User: What chemical problem does this site on the ApeA N-terminal domain-containing protein from Sulfitobacter sp. EhC04 pose for a 66-residue minibinder?

Target: MTQELFMHFDPATSQNTRRLIPGYDQLEPRRLVRMFEFSLVWQLFEGRVFQSEDVAVRIQEYWYRGLHAEIAEQTAADFHFFKHRYQDADDATHRFDILLGDRGENLRLCIQSGLADDANDHQKTRACAAVCYRLRNNLFHGRKADYGFEEQDGNFERATHFMNTCLHVLV

Starting binder: RISREEARSILDRLSSIDSPESRFNAIFMQPVYDAAEEMEEEGNDDEAEELYEAIIENADIVDELA

Folding the sequences together gives this model.
Amino acid sequence: MTQELFMHFDPATSQNTRRLIPGYDQLEPRRLVRMFEFSLVWQLFEGRVFQSEDVAVRIQEYWYRGLHAEIAEQTAADFHFFKHRYQDADDATHRFDILLGDRGENLRLCIQSGLADDANDHQKTRACAAVCYRLRNNLFHGRKADYGFEEQDGNFERATHFMNTCLHVLV
Amino acid sequence: RISREEARSILDRLSSIDSPESRFNAIFMQPVYDAAEEMEEEGNDDEAEELYEAIIENADIVDELA
């Protein structure tokens, strides 16, 4: 590996990544793929959809009003995965509390209303965006998980698909 | 191997973007690339190819971030 590559990839930063993700050294490289795909797509999603504005504010106050039916139709599987995981499953309350942590409480009602049985398409897509945001914040802040990366694998896959759909439809 | 060279190119492009967020994203990609090289050195060519291809699948996104 060339010296130029080492200058672009800081080993001290790599050590910080290992501290952010418990069990990082024991994860299969293939499972790391979903995490970096999610992280790349989030960067594009944040830049194109939120345009340097506060993401939580944009989700709660300015979430897109057009094209929700089209997005909701194409992301139905993503929505049903999050609804099951964070509302309908036996352990959903515990998982939802972990998703929000101590810094995501301001998004509780937004997500709950969008995962409810009577949610409209605007509410559903807004809730999915809020879940993606909480997943990103938990990842970047090195939140210690009581569950391993394997329980998060579906989250990253579904979130990545939802964000890509939004990028395709809205941008 | 062509897939290794392509994956290397994508990692280099992501790492060269003048953005802290893109450099942070490269931190996740570098270990995947390093593991693929190790698998290749061990003769596990099919497994190495899967990891290189996973990196390559992100080429369009990396180009858009540039």

Expert: The site is mostly helical and mixes oily side chains with polar and charged ones, so a binder must bury the former without stranding the latter. The binder's second helix lies against the target's L32, F36 and L139, while its third runs past R30, V33 and L44. All structures and effects on binding here are computed by structure prediction, not measured.

User: What does V32I+A35G do in the binder's second helix?

Expert: The modelled interface deteriorates. V32 originally rests against the target's L32, V33 and F36, and A35 against its P29, but the variant has no reliable placement. Glycine may loosen the helix, though neither mutation is tested alone.

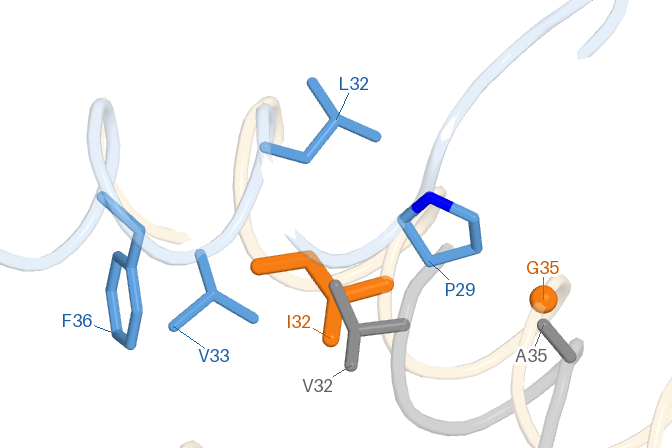
Binder V32I+A35G by target P29, L32, V33 and F36, with old side chains gray, new ones orange and target residues blue. In every panel, a dashed line is a polar contact in that particular model; the description keeps to bonds found in a majority of the models.

User: And F28Y+E50R?

Expert: Predicted affinity decreases, and the pose becomes uncertain. F28 sits among the target's T17, M35, F36 and L139, largely oily surroundings for a new hydroxyl. E50, in the third helix, forms a salt bridge with the target's R30, which arginine would presumably repel.

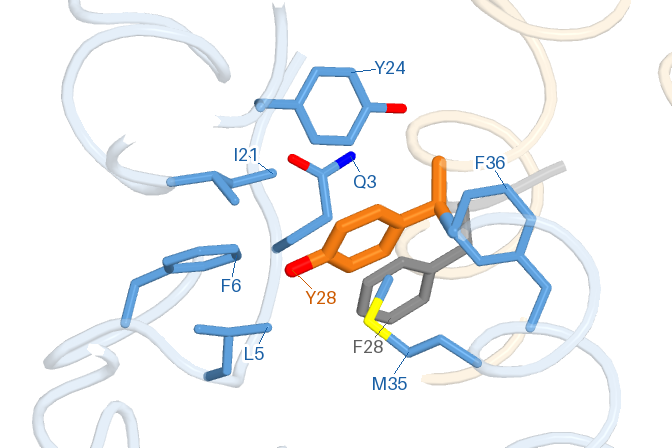
F28Y with target I21, Y24, M35 and F36.

User: How does I27L+L51D fare?

Expert: It is expected to hurt. I27 touches the target's F9, T13, S14 and T17, and L51 covers its P29. No dependable pose emerges, but putting a charge against proline's nonpolar ring is a plausible cost.

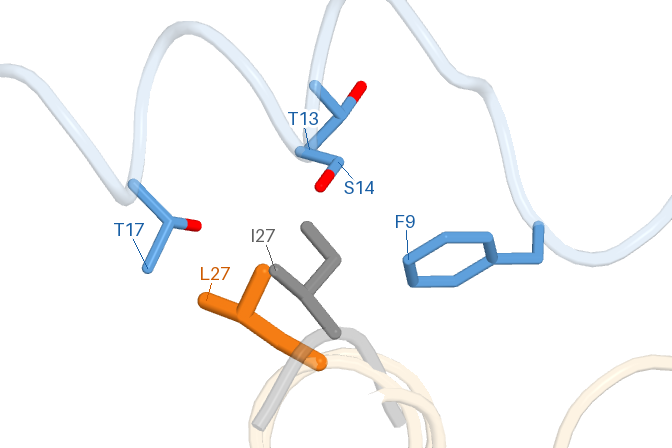
I27L, overlaid on the earlier pose, with target F9, T13, S14 and T17.

User: What about F28W alone?

Expert: The modelled interaction gets weaker, with no settled binding mode. Tryptophan may be too bulky for the space phenylalanine fills beside the target's M35, F36 and L139.

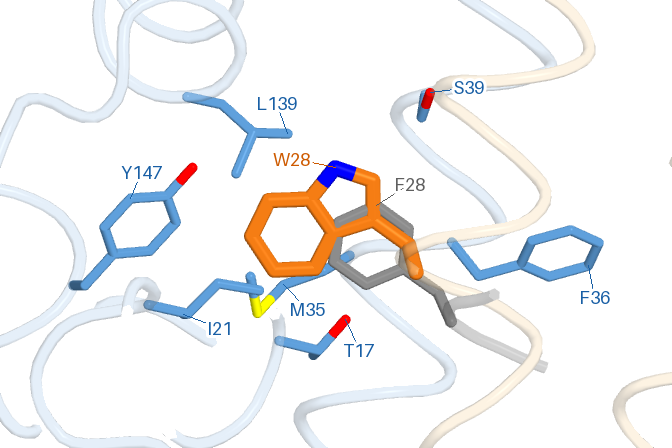
F28W with target M35, F36, L139 and Y147.

User: What happens with E21V+E47R?

Expert: Predicted affinity falls. The binder's E21 leans on the target's Q43, and its E47 just grazes the target's R30. The new arrangement is unclear, although valine drops a polar group and arginine could bring like charges together.

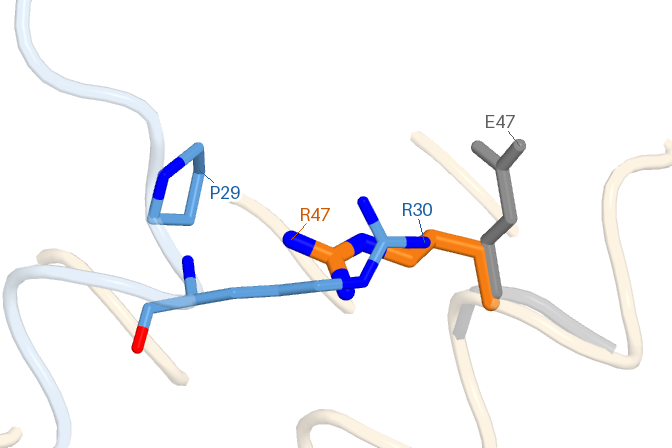
E47R, overlaid on the earlier pose, with target P29 and R30.

User: And F28Y+E50Y?

Expert: The modelled interface deteriorates and cannot be placed reliably. Tyrosine at 50 avoids repelling the target's R30 but still forfeits the salt bridge. That loss and the hydroxyl at 28 remain inseparable suspects.

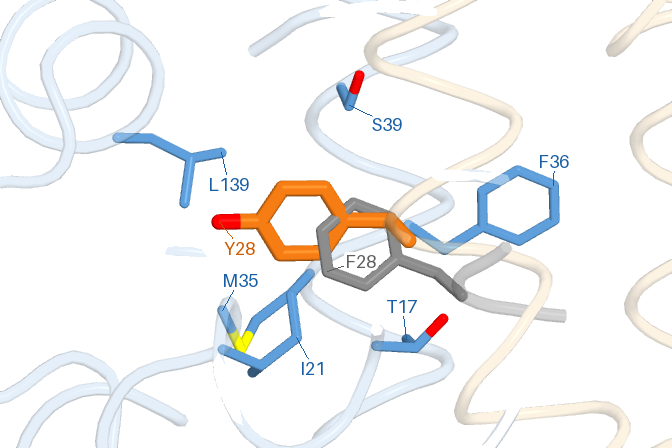
F28Y with target T17, M35, F36 and L139.

User: What does R8I+N58D do?

Expert: This pair is expected to hurt, and its pose is doubtful. R8, in the first helix, has no lasting target contact, while N58, in the third, meets the target's L40. Aspartate may sit poorly beside that leucine and the target's acidic E37.

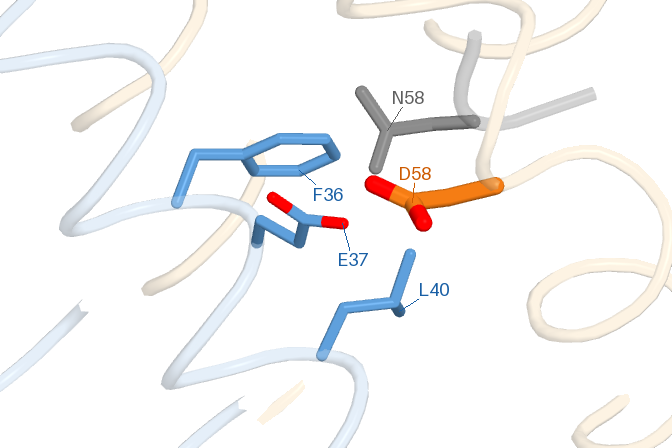
N58D with target F36, E37 and L40.

User: How about Q30W+E64S?

Expert: The modelled interaction weakens. Q30 has no consistent partner, and E64 only brushes the target's L44 and R48. With no trustworthy new pose, these sparse contacts leave the result unexplained.

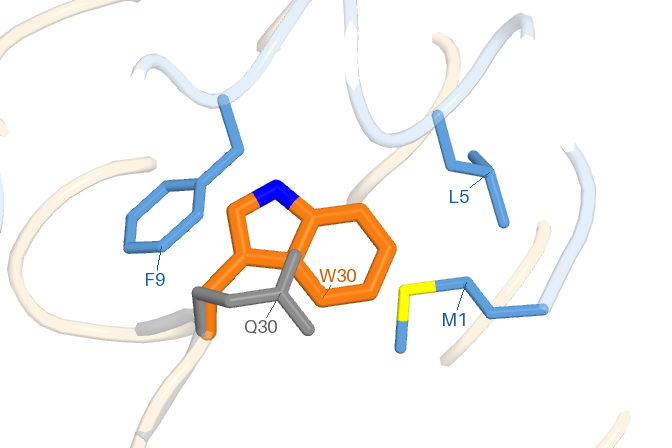
Q30W, overlaid on the earlier pose, with target M1, L5 and F9.

User: And S22Y?

Expert: Predicted affinity decreases. The binder's S22 hydrogen-bonds to the target's Q43, and tyrosine probably holds its hydroxyl too far out to do the same, though its placement is unresolved. The starting binder is still the working design.

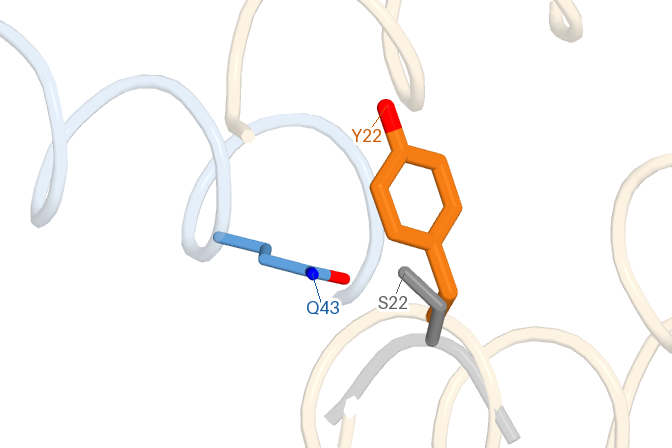
S22Y, overlaid on the earlier pose, with target Q43.

User: What does I27M do?

Expert: The modelled interface improves, making this the working design. Methionine keeps isoleucine's contact with the target's F9 and trades close packing against T13, S14 and T17 for a backbone hydrogen bond with T17. Its flexible, unbranched chain may let the helix settle better, even though the binder's E21 now approaches the target's like-charged E46.

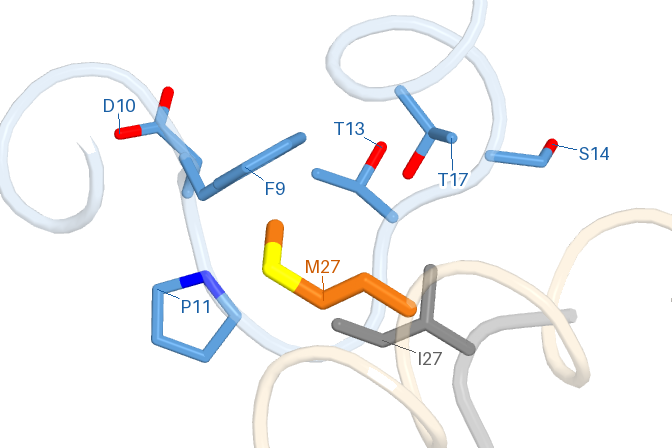
I27M with target F9, T13, S14 and T17.

User: What about V32Y?

Expert: Predicted affinity drops sharply, and no convincing pose remains. Valine nestles among the target's L32, V33 and F36, where a large ring probably cannot fit.

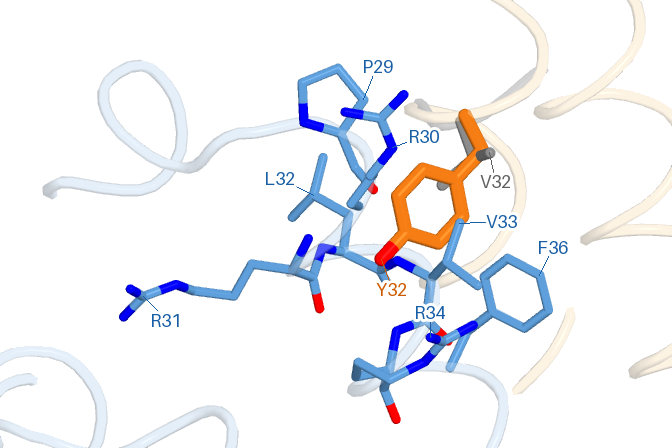
V32Y, overlaid on the earlier pose, with target L32, V33 and F36.

User: And D34H+L65H?

Expert: The modelled interaction gets much weaker. D34 has no regular partner, whereas L65, near the binder's end, lies against the target's Q43 and L44. Losing that oily cover could matter, but the pose is uncertain and either histidine could contribute.

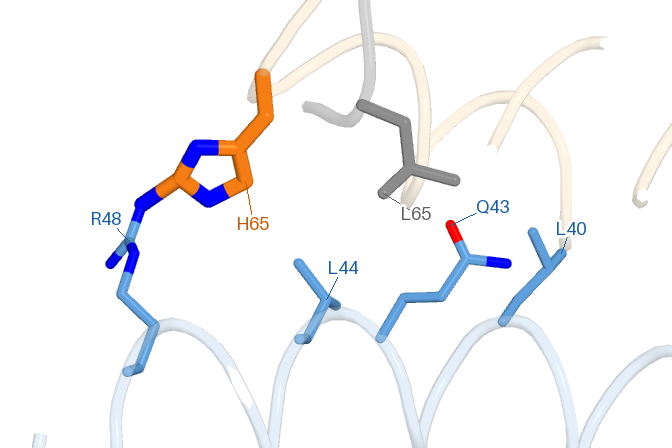
L65H with target L40, Q43, L44 and R48.

User: How does P31M+E47F fare?

Expert: The modelled interface improves greatly, and both mutations enter the working design. P31 touches only the target's Y24, while methionine also reaches T17, R18 and L32. E47 has no stable partner by now, while phenylalanine lies against the target's P29 and R30.

Nearby contacts shift too: the binder's F24 trades the target's F9 for L139, its F28 trades I21 for S39, and its V32 loses F36. Both mutations plausibly bury more surface, and replacing proline may steady the second helix, but their shares are unknown.

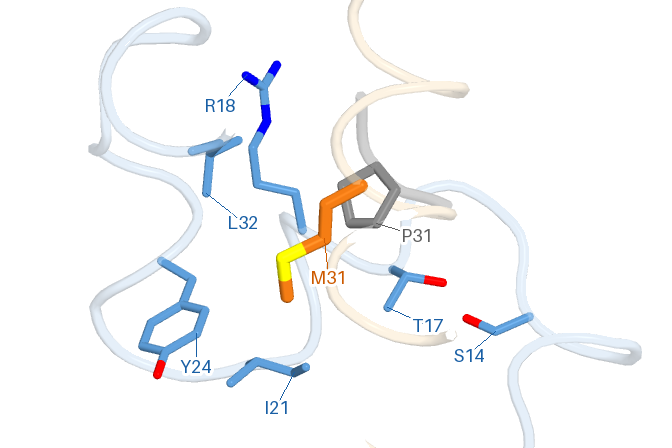
P31M with target T17, R18, Y24 and L32.

User: What happens with F28L+V32I?

Expert: Predicted affinity increases, so both are carried forward. Leucine keeps phenylalanine's contacts with the target's Y24, M35 and F36 while giving up S39 and L139. Isoleucine keeps valine's contacts with L32 and V33 and regains F36.

Shrinking one side chain may make room for the other to grow. V32I also appears in the poorer design with A35G, so its value may depend on its neighbours.

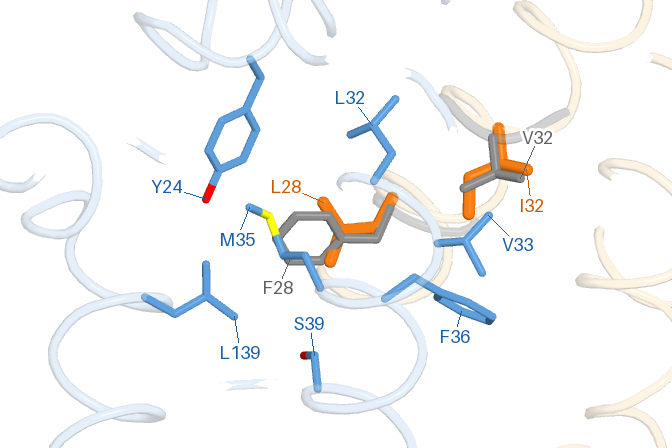
F28L+V32I with target Y24, L32, V33, M35 and F36.

User: And N25Y+M31K?

Expert: It is expected to hurt badly, and the binder has no clear placement. N25 hydrogen-bonds to the target's Q43 and to both the backbone and side chain of S39, a network tyrosine is unlikely to reproduce. Lysine also puts a charge where M31 meets the target's Y24 and L32. Either could be responsible.

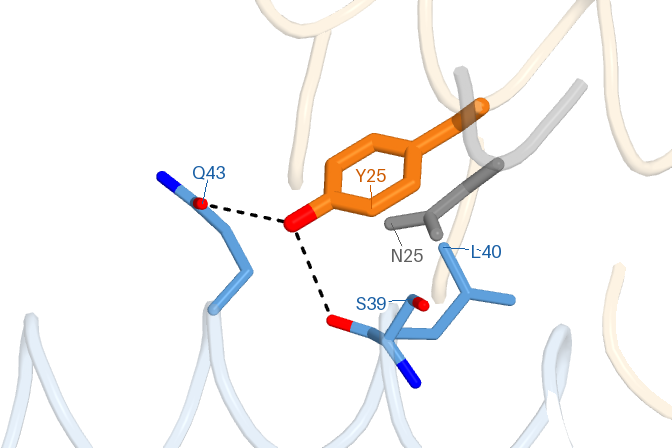
N25Y with target S39, L40 and Q43.

User: What about R8Q?

Expert: Predicted affinity is essentially unchanged. Neither side chain holds onto the target, and although the binder's V62 gains contact with the target's L40, the working design stays as it is.

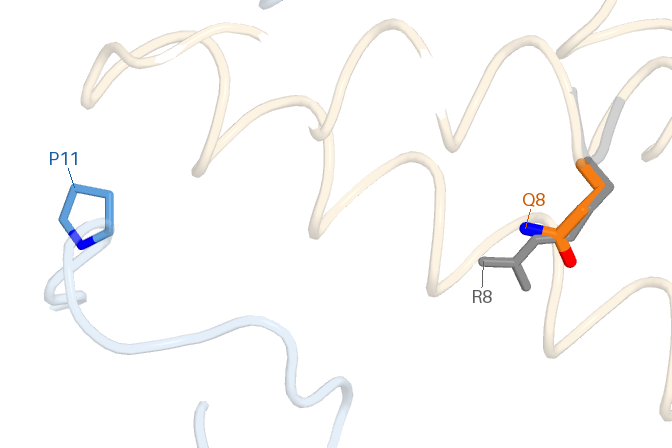
R8Q with target P11.

User: And S15T+F47M?

Expert: The modelled interface holds about level, so neither is kept. S15, in the first helix, lacks a steady partner, and threonine only skims the target's P11. Methionine retains phenylalanine's contact with the target's R30 but not P29, which the binder's A35 also loses. This suggests that position 47 need not be aromatic.

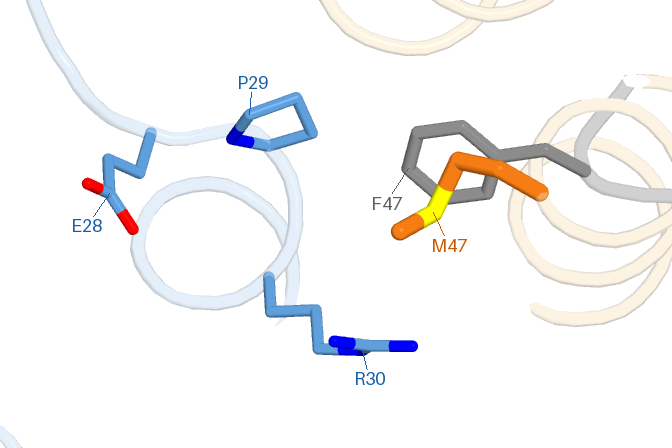
F47M with target E28, P29 and R30.

User: Which design is best overall, and what does this target want?

Expert: The best carries I27M+F28L+P31M+V32I+E47F, with a confidently modelled interface that is far better than the starting one.

Final binder: RISREEARSILDRLSSIDSPESRFNAMLMQMIYDAAEEMEEEGNDDFAEELYEAIIENADIVDELA

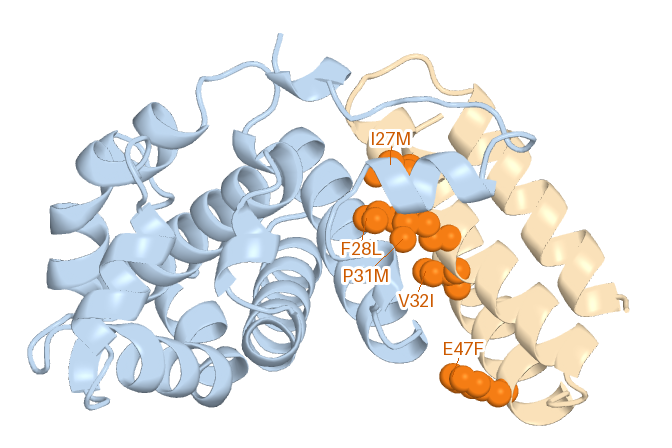
The final complex, with the target pale blue, the binder pale orange and side chains that differ from the start as orange spheres.

The predictions favor a nonpolar, moderately sized core on the binder's second helix. M27 ends up against the target's T17 and I21, L28 against Y24, M35 and F36, M31 against Y24 and L32, and I32 against L32, V33 and F36. The binder's F24, never varied, meets the target's F6, L139 and F140. On the third helix, they favor phenylalanine or methionine at 47 beside the target's R30, with L51 covering P29 and L65 covering L44.

Around this core, they favor keeping compact polar groups: the binder's S22 and N25 hydrogen-bond to the target's Q43, and N25 also to S39. The binder's acidic E38, E50 and E64 pair with the target's R18, R30 and R48, respectively.

The clearest things to avoid are tryptophan at binder position 28 and tyrosine at 22 or 32. More tentatively, since they appear only in pairs, the predictions disfavor tyrosine at 25 or 28, glycine at 35, new charges at 31, 51 or 58, histidine at 65 and loss of the acid at 50.